Researcher: The target is a STAS domain-containing protein from Shewanella: MSKDAIGFGSELTIRNIQDAHHLLSDKLHQNQPLVLDLSGLIKADTAGAQLLFLTYLHCQQQAIPLHWLGTSPELAGQLAALGIMIPGLGSEQ

The starting antibody Fv, numbered sequentially along each chain, is: VH: QVQLQESGPGLVKPSETLSLTCTVSGGSVSLNDSSWIRQPPGKGLEWIGYISPDGSTNYNPSLKSRVTISVDTAKNQFSLNLNSVTAADTAVYYCARGAIILYPTLILYSALGVWGQGTPVTVSS VL: DIVMTQSPLSLPVTPGEPASMSCRSSQSLLDSLGVNLLDWYLQKPGQSPQLLIYLASFRASGVSDRFSGSGSGTNFTLKISRVEAEDVGVYYCMQSFQSTRTFGPGTKVDIK

The two are predicted to dock like this:
């Protein structure tokens, strides 16, 4: 089950956003539950945070279950700057 | 970091309209719910209402006939108008920004994550 | 409208000791997905309120792990494991189950 989780490597930024978007789009076309592994991210920017938010919106609109794994203080900080919170993302649960 | 700042007159005469503006910096007023809360001297918090990004409004039923909350996206501001004020409307007025909470499989729009510093308003002759 | 009550209204505390306060709602705040739509705020003397706990049990960013929230349905508890001087202020709960939000009356925490 966790082997099917999508990870983005060490960053989710404008520099890799097109690759990240492509990876997510491929998975979403399968119309199956989406599991994101966020634990490996040590770099994130506003573009990365916005892609994650838009992925949530799409999954909610299409009734696709979305779950996440791990913590990422950097991504949590970028999301917080946009007024977005993920329970538990910034610290251990 | 998103910041909110209330502005408007600190003194309003009875029967007139109280008009306050909240300026949003570090974020867009169009992304989150925009709320007003007040606190009469020595008393607790009273929720006034909010406006959502889609323009829908929800108001405290006890104030609903006198309250309008609106957004000016060009100025990145939202506003409160409270008509026909009395001494009972004397309070510190706060603006606040609703958080977007990404819960598994769900987006919630509930918690008041960012608050302005508050602006005191006195209703007096 | 959902009526929120809090007890005690005044809570004298001793630094270093635990403290606990409660919030009750006139109807359940538990939504169909099992999420409790109850938040806690602290207003320190002379300051604006700040979010402490959201969805009954999740700490807001930057909030000390000395604070914990629990409860479900109509009964909720906020605990401070070891009270510090900067914890003085008024603690409010707020329900967001209805679009028409309501605050509780507050619990005023003061050092004995």
């Amino acid at each position: 089950m966790s082997k099917d989780a999508i990870g983005f490597g060490s960053e989710l930024t404008i520099r890799n956003i097109q690759d990240a978007h492509h990876l997510l789009s491929d998975k979403l076309h399968q119309n199956q539950p989406l599991v994101l592994d966020l634990s490996g991210l040590i770099k994130a920017d506003t573009a990365g945070a916005q892609l994650l938010f838009l992925t949530y919106l799409h999954c909610q609109q299409q009734a696709i279950p979305l779950h996440w794994l791990g913590t990422s203080p950097e991504l949590a900080g970028q999301l917080a700057a946009l007024g977005i919170m993920i329970p538990g993302l910034g610290s251990e649960q | 970091q998103v910041q909110l700042q209330e502005s408007g007159p600190g003194l309003v005469k009875p029967s007139e309209t109280l008009s306050l503006t909240c300026t949003v910096s570090g974020g867009s007023v169009s992304l989150n719910d925009s709320s007003w809360i007040r606190q009469p001297p020595g008393k607790g918090l009273e929720w006034i209402g909010y406006i959502s990004p889609d323009g829908s409004t929800n108001y405290n039923p006890s104030l609903k006939s006198r309250v309008t909350i609106s957004v000016d996206t060009a100025k990145n501001q939202f506003s409160l108008n409270l008509n026909s004020v009395t001494a009972a409307d004397t309070a510190v007025y706060y603006c606040a920004r609703g958080a977007i909470i990404l819960y598994p499989t769900l987006i919630l729009y509930s918690a008041l994550g960012v608050w302005g510093q508050g602006t005191p308003v006195t209703v007096s002759s | 409208d959902i009526v929120m009550t809090q007890s005690p209204l005044s809570l004298p505390v001793t630094p270093g000791e635990p403290a606990s306060m409660s919030c009750r709602s006139s109807q359940s705040l538990l939504d169909s997905l099992g999420v409790n739509l109850l938040d806690w705020y602290l207003q320190k003397p002379g300051q604006s309120p700040q979010l402490l706990i959201y969805l009954a049990s999740f700490r807001a960013s930057g909030v000390s792990d000395r604070f914990s929230g629990s409860g479900s349905g109509t009964n909720f508890t906020l605990k401070i494991s070891r009270v510090e001087a900067e914890d003085v202020g008024v603690y409010y709960c707020m329900q967001s189950f209805q679009s028409t939000r309501t605050f509780g009356p507050g619990t005023k925490v003061d050092i004995k």

Modeller: All structures and outcomes here are computed, not measured.

Researcher: The first round is VH Y109Q/G113D, at two CDR-H3 positions with no steady target contact. If I drop it, do I miss a better binder?

Modeller: No, predicted binding declines. The variant has no reliable pose, so contacts can't explain why.

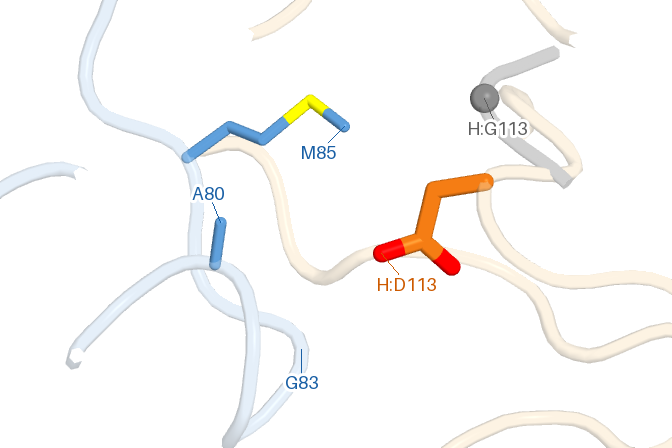
VH G113D near target A80, G83 and M85, with the old side chain gray, the new one orange and the target blue. These views use one predicted model apiece and draw its polar contacts as dashes; only those that persist from model to model count as bonds in the text.

Researcher: VH L102 packs against target F53, Y56, I84 and I86, while VH I107 meets target Y56, L57 and Q60. Good or bad for binding: VH L102F/I107P?

Modeller: Bad, by prediction, and the pose is uncertain. Phenylalanine may crowd the site, or proline may distort the loop.

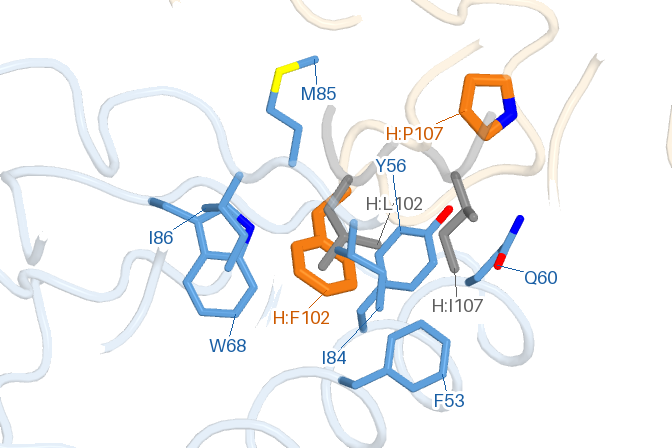
VH L102F/I107P with target F53, Y56, Q60, W68, I84, M85 and I86.

Researcher: VH L31 has no steady contact, and VH T105 hydrogen-bonds to the backbone of target L66. Does VH L31R/T105G gain affinity?

Modeller: Yes, predicted affinity improves, making this the running best. VH R31 grazes target L82, and VH G105 brushes target Y56 and Q60. Glycine may let the loop settle differently, but either substitution could be responsible.

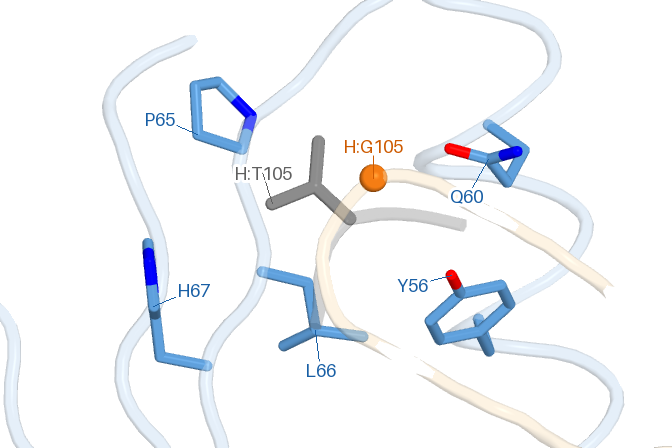
VH T105G with target Y56, Q60, P65, L66 and H67.

Researcher: Neither VL D31 nor VL F97 steadily touches the target. Is VL D31N/F97L a weaker or stronger partner?

Modeller: Stronger, the prediction suggests, so both carry forward. Neither new residue makes steady contact, but CDR-H3 shifts. VH I101 gains packing on target M85, VH P104 on target L66, and VH L102 gains a backbone hydrogen bond to target W68. VH I100 loses packing on target I84, and VH I107 on target Y56. The benefit is presumably indirect.

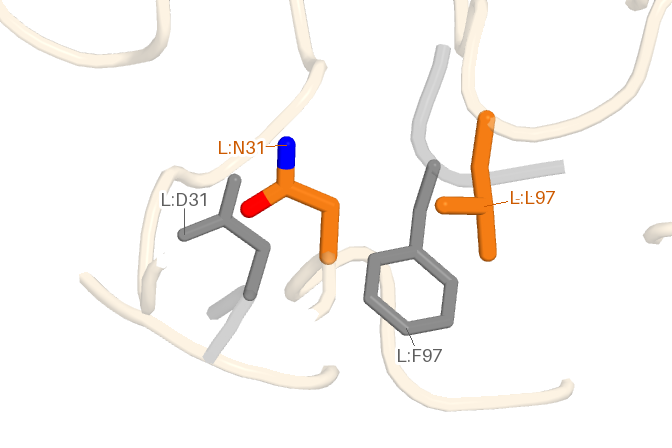
VL D31N/F97L, with no target residue close enough to draw.

Researcher: VH P104 rests on target L66 and W68, and framework residue VL Y54 on target M85 and P87. I'm tempted to drop VH P104E/VL Y54T. Would I miss a better binder?

Modeller: No, drop it; predicted binding falls steeply, with no dependable pose. Threonine may be too short to replace the ring, though the glutamate could also contribute.

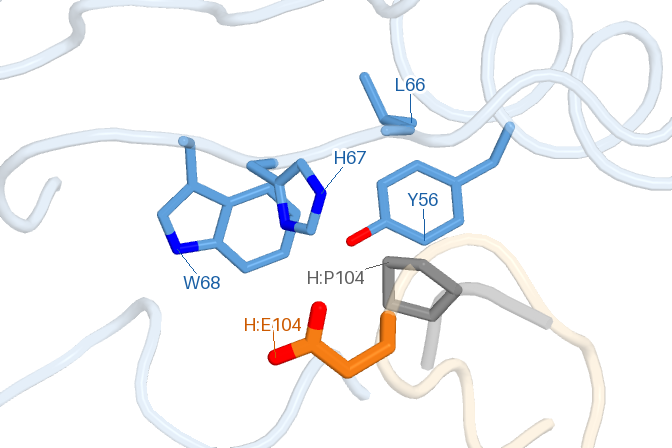
VH P104E with target Y56, L66, H67 and W68.

Researcher: VH S110 and VL T100, in the two CDR3 loops, lack steady contacts. Good or bad: VH S110G/VL T100P?

Modeller: Very bad, as modelled. Neither gains a steady contact. VH I100 regains target I84, but VH L102 loses its bond to target W68, VH Y103 leaves target P87, and VH P104 leaves target L66. Glycine and proline both alter backbone freedom, which may reshape the loops.

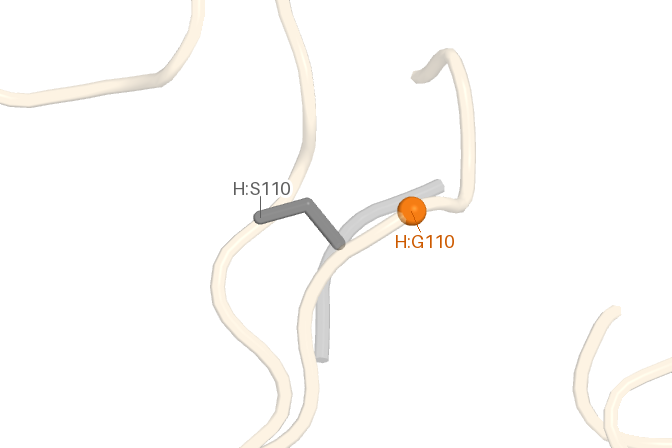
VH S110G, with the old binder laid onto the new pose and no target residue close enough to draw.

Researcher: VH L102 now sits among target F53, Y56, W68, I84 and I86, its backbone bonded to target M85 and W68. VL Y54 still covers target M85 and P87. Is VH L102I/VL Y54V a gain-of-affinity pair?

Modeller: No, it greatly reduces predicted affinity, and no trustworthy pose emerges. Both positions stay hydrophobic, so shape may matter: isoleucine branches nearer the backbone, and valine lacks tyrosine's broad face.

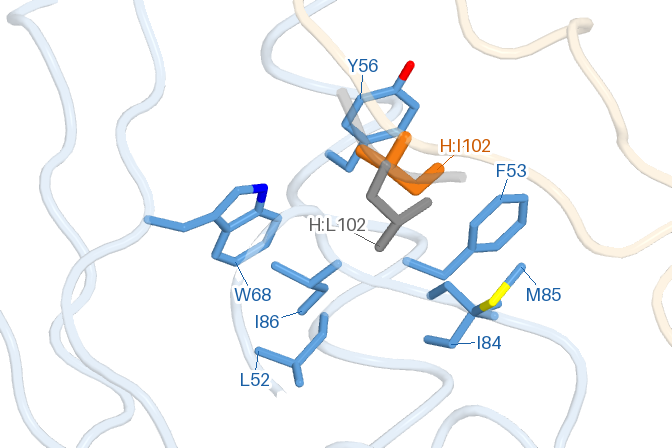
VH L102I laid onto the earlier pose, with target L52, F53, Y56, W68, I84, M85 and I86.

Researcher: VH L102Q/VL S61M changes that leucine and a CDR-L2 serine that skims target A76, G77 and A80. Weaker or stronger?

Modeller: Much weaker, it appears from the prediction. The pose is unresolved, but a polar amide would probably suit the leucine's oily surroundings poorly. The methionine's share is unknown.

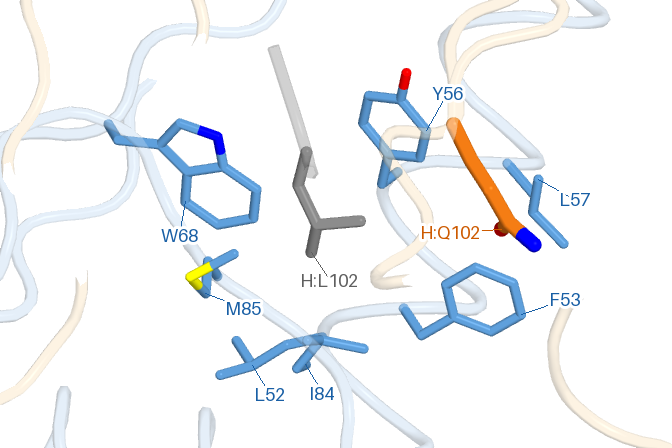
VH L102Q laid onto the earlier pose, with target L52, F53, Y56, L57, W68, I84 and M85.

Researcher: VH L102R/VL F58Y alters the same leucine and a CDR-L2 ring lying on target P87 and G88. Would skipping it cost me a better binder?

Modeller: No, computed binding drops sharply, without a credible pose. Burying a charge among hydrophobic residues seems a likelier cause than the added hydroxyl.

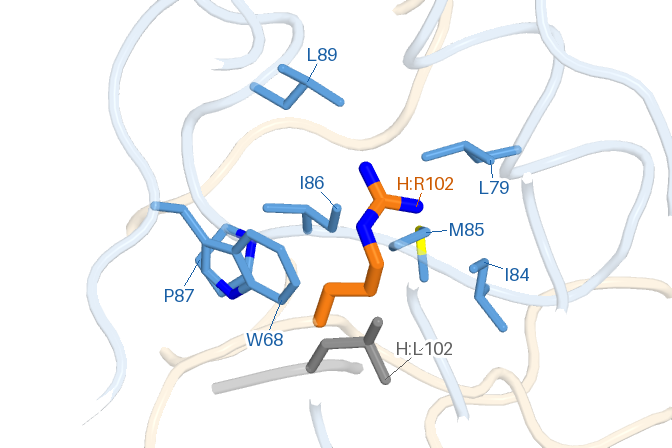
VH L102R laid onto the earlier pose, with target W68, L79, I84, M85, I86, P87 and L89.

Researcher: VH I107 now only grazes target Q60, while VL Y54 lies against target M85 and P87. Good or bad: VH I107Y/VL Y54Q?

Modeller: Decidedly bad for predicted binding. There's no firm pose to inspect, but I suspect glutamine can't reproduce the ring's packing.

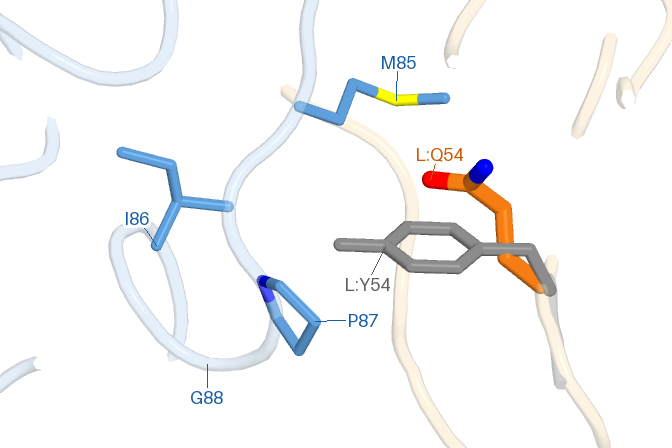
VL Y54Q laid onto the earlier pose, with target M85, I86, P87 and G88.

Researcher: At those same positions, does VH I107F/VL Y54M raise affinity?

Modeller: No, predicted affinity falls a long way, and the pose is again uncertain. Methionine is hydrophobic, but may lack the flat face that suits target P87. A ring at VH 107 could also be unwelcome.

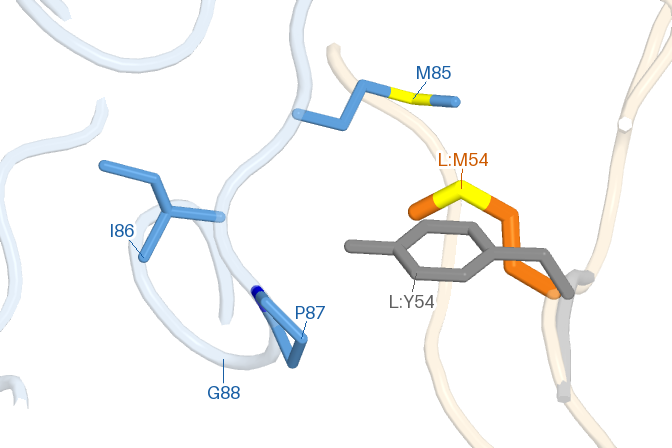
VL Y54M laid onto the earlier pose, with target M85, I86, P87 and G88.

Researcher: VH L102N/I107M replaces the leucine in the hydrophobic cluster and the isoleucine beside target Q60. A weaker or stronger partner?

Modeller: Far weaker, as computed, with no convincing pose. Asparagine is near leucine in size but polar, so it plausibly pays for shedding water with little in return.

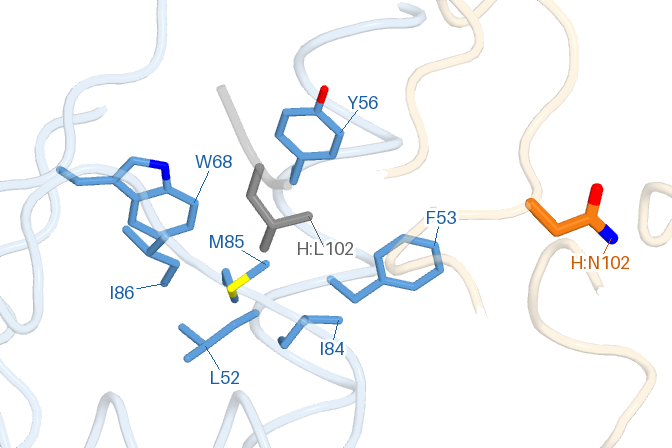
VH L102N laid onto the earlier pose, with target L52, F53, Y56, W68, I84, M85 and I86.

Researcher: The backbone of VH L106 hydrogen-bonds to target Y56, and VL Y54 packs on target M85 and P87. Do I lose a better binder by dropping VH L106H/VL Y54R?

Modeller: No, expected binding declines severely. The pose is unreliable, but a flexible, charged arginine seems a poor substitute for the ring. The histidine's effect can't be separated.

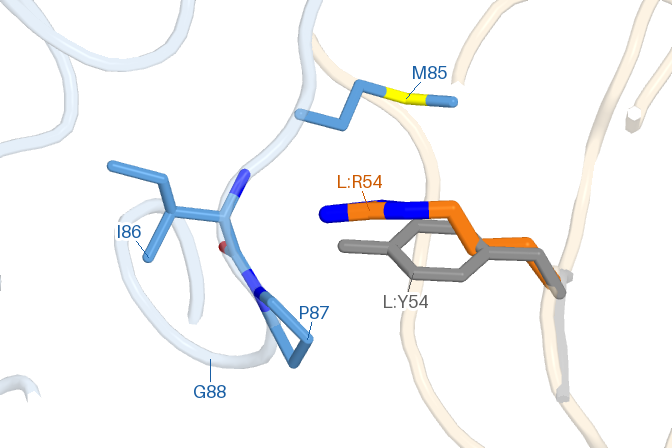
VL Y54R laid onto the earlier pose, with target M85, I86, P87 and G88.

Researcher: VH G105 bonds through its backbone to target Q60, and VL A60 has no steady contact. Good or bad: VH G105D/VL A60V?

Modeller: Bad, in the prediction. VH D105 packs on target P65 and bonds to the backbone of target L66, VL V60 brushes target M85, and VH I100 regains target I84. However, VH I101 loses target M85 and VH L102 loses target W68. Like the original threonine, aspartate may draw the loop toward target L66 at a cost elsewhere.

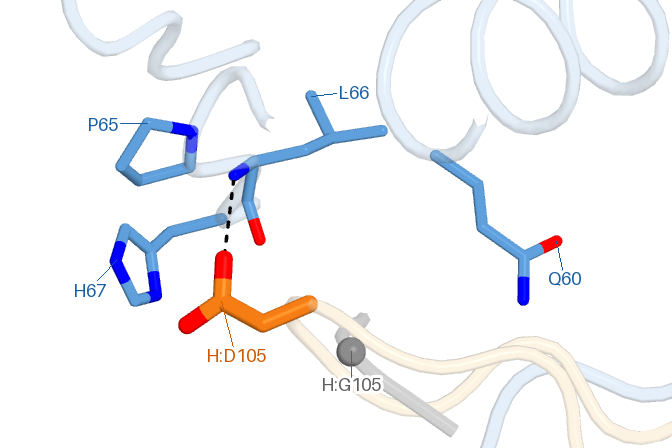
VH G105D with target Q60, P65, L66 and H67.

Researcher: VH P104 packs on target L66 and W68, while VH G113 has no steady contact. Is VH P104E/G113D a gain-of-affinity pair?

Modeller: Yes, predicted affinity improves, and it becomes the running best. VH E104 only grazes target Y56, and VH D113 target G83 and M85. Elsewhere, VH V2 packs on target A81, VH R31 packs on target L82, and VH R97 bonds to the backbone of target A80. VH L102 gives up target W68, and VH G105 its bond to target Q60. The gain may come from reseating against target A80 to L82. Each substitution fared worse in an earlier pairing, so context seems to matter, and VL Y54T looks the likelier cause of that round's loss.

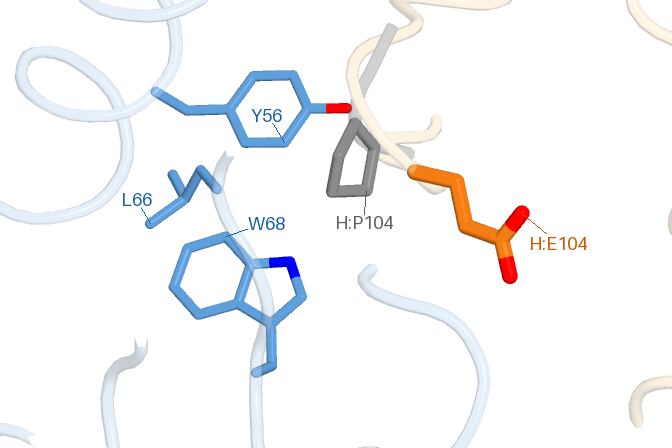
VH P104E with target Y56, L66 and W68.

Researcher: Which design is best overall?

Modeller: This one, carrying VH L31R/P104E/T105G/G113D and VL D31N/F97L. It has a confident modelled interface and is predicted to bind far better than the start: VH: QVQLQESGPGLVKPSETLSLTCTVSGGSVSRNDSSWIRQPPGKGLEWIGYISPDGSTNYNPSLKSRVTISVDTAKNQFSLNLNSVTAADTAVYYCARGAIILYEGLILYSALDVWGQGTPVTVSS VL: DIVMTQSPLSLPVTPGEPASMSCRSSQSLLNSLGVNLLDWYLQKPGQSPQLLIYLASFRASGVSDRFSGSGSGTNFTLKISRVEAEDVGVYYCMQSLQSTRTFGPGTKVDIK

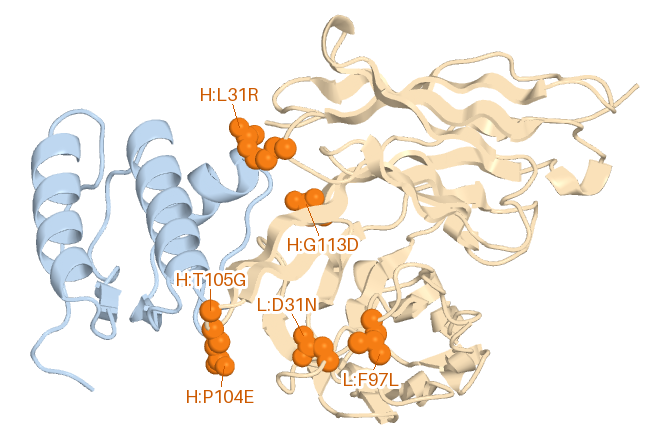
The final complex, with the target pale blue, the binder pale orange and side chains that differ from the start as orange spheres.

Researcher: What does this target want from a binder?

Modeller: The predictions favor a hydrophobic CDR-H3 stretch running along target G83 to P87. VH I100 and L102 pair with that backbone and pack on target F53 and I84, with the leucine also reaching target Y56 and I86. VH A99 and I101, with VL L51, Y54 and F58, cover target M85 and P87. The loop tip offers backbone hydrogen bonds to target Y56, while VH V2, R31 and R97 extend the contact over target A80 to G83.

They favor keeping leucine at VH 102, tyrosine at VL 54 and isoleucine at VH 107, with glycine at VH 105 and acidic residues together at VH 104 and 113. Avoid polar or reshaped side chains in the hydrophobic core, and take care with glycine or proline even at loop positions that don't touch the target. Every substitution came paired with another, so these single-position preferences remain inferences.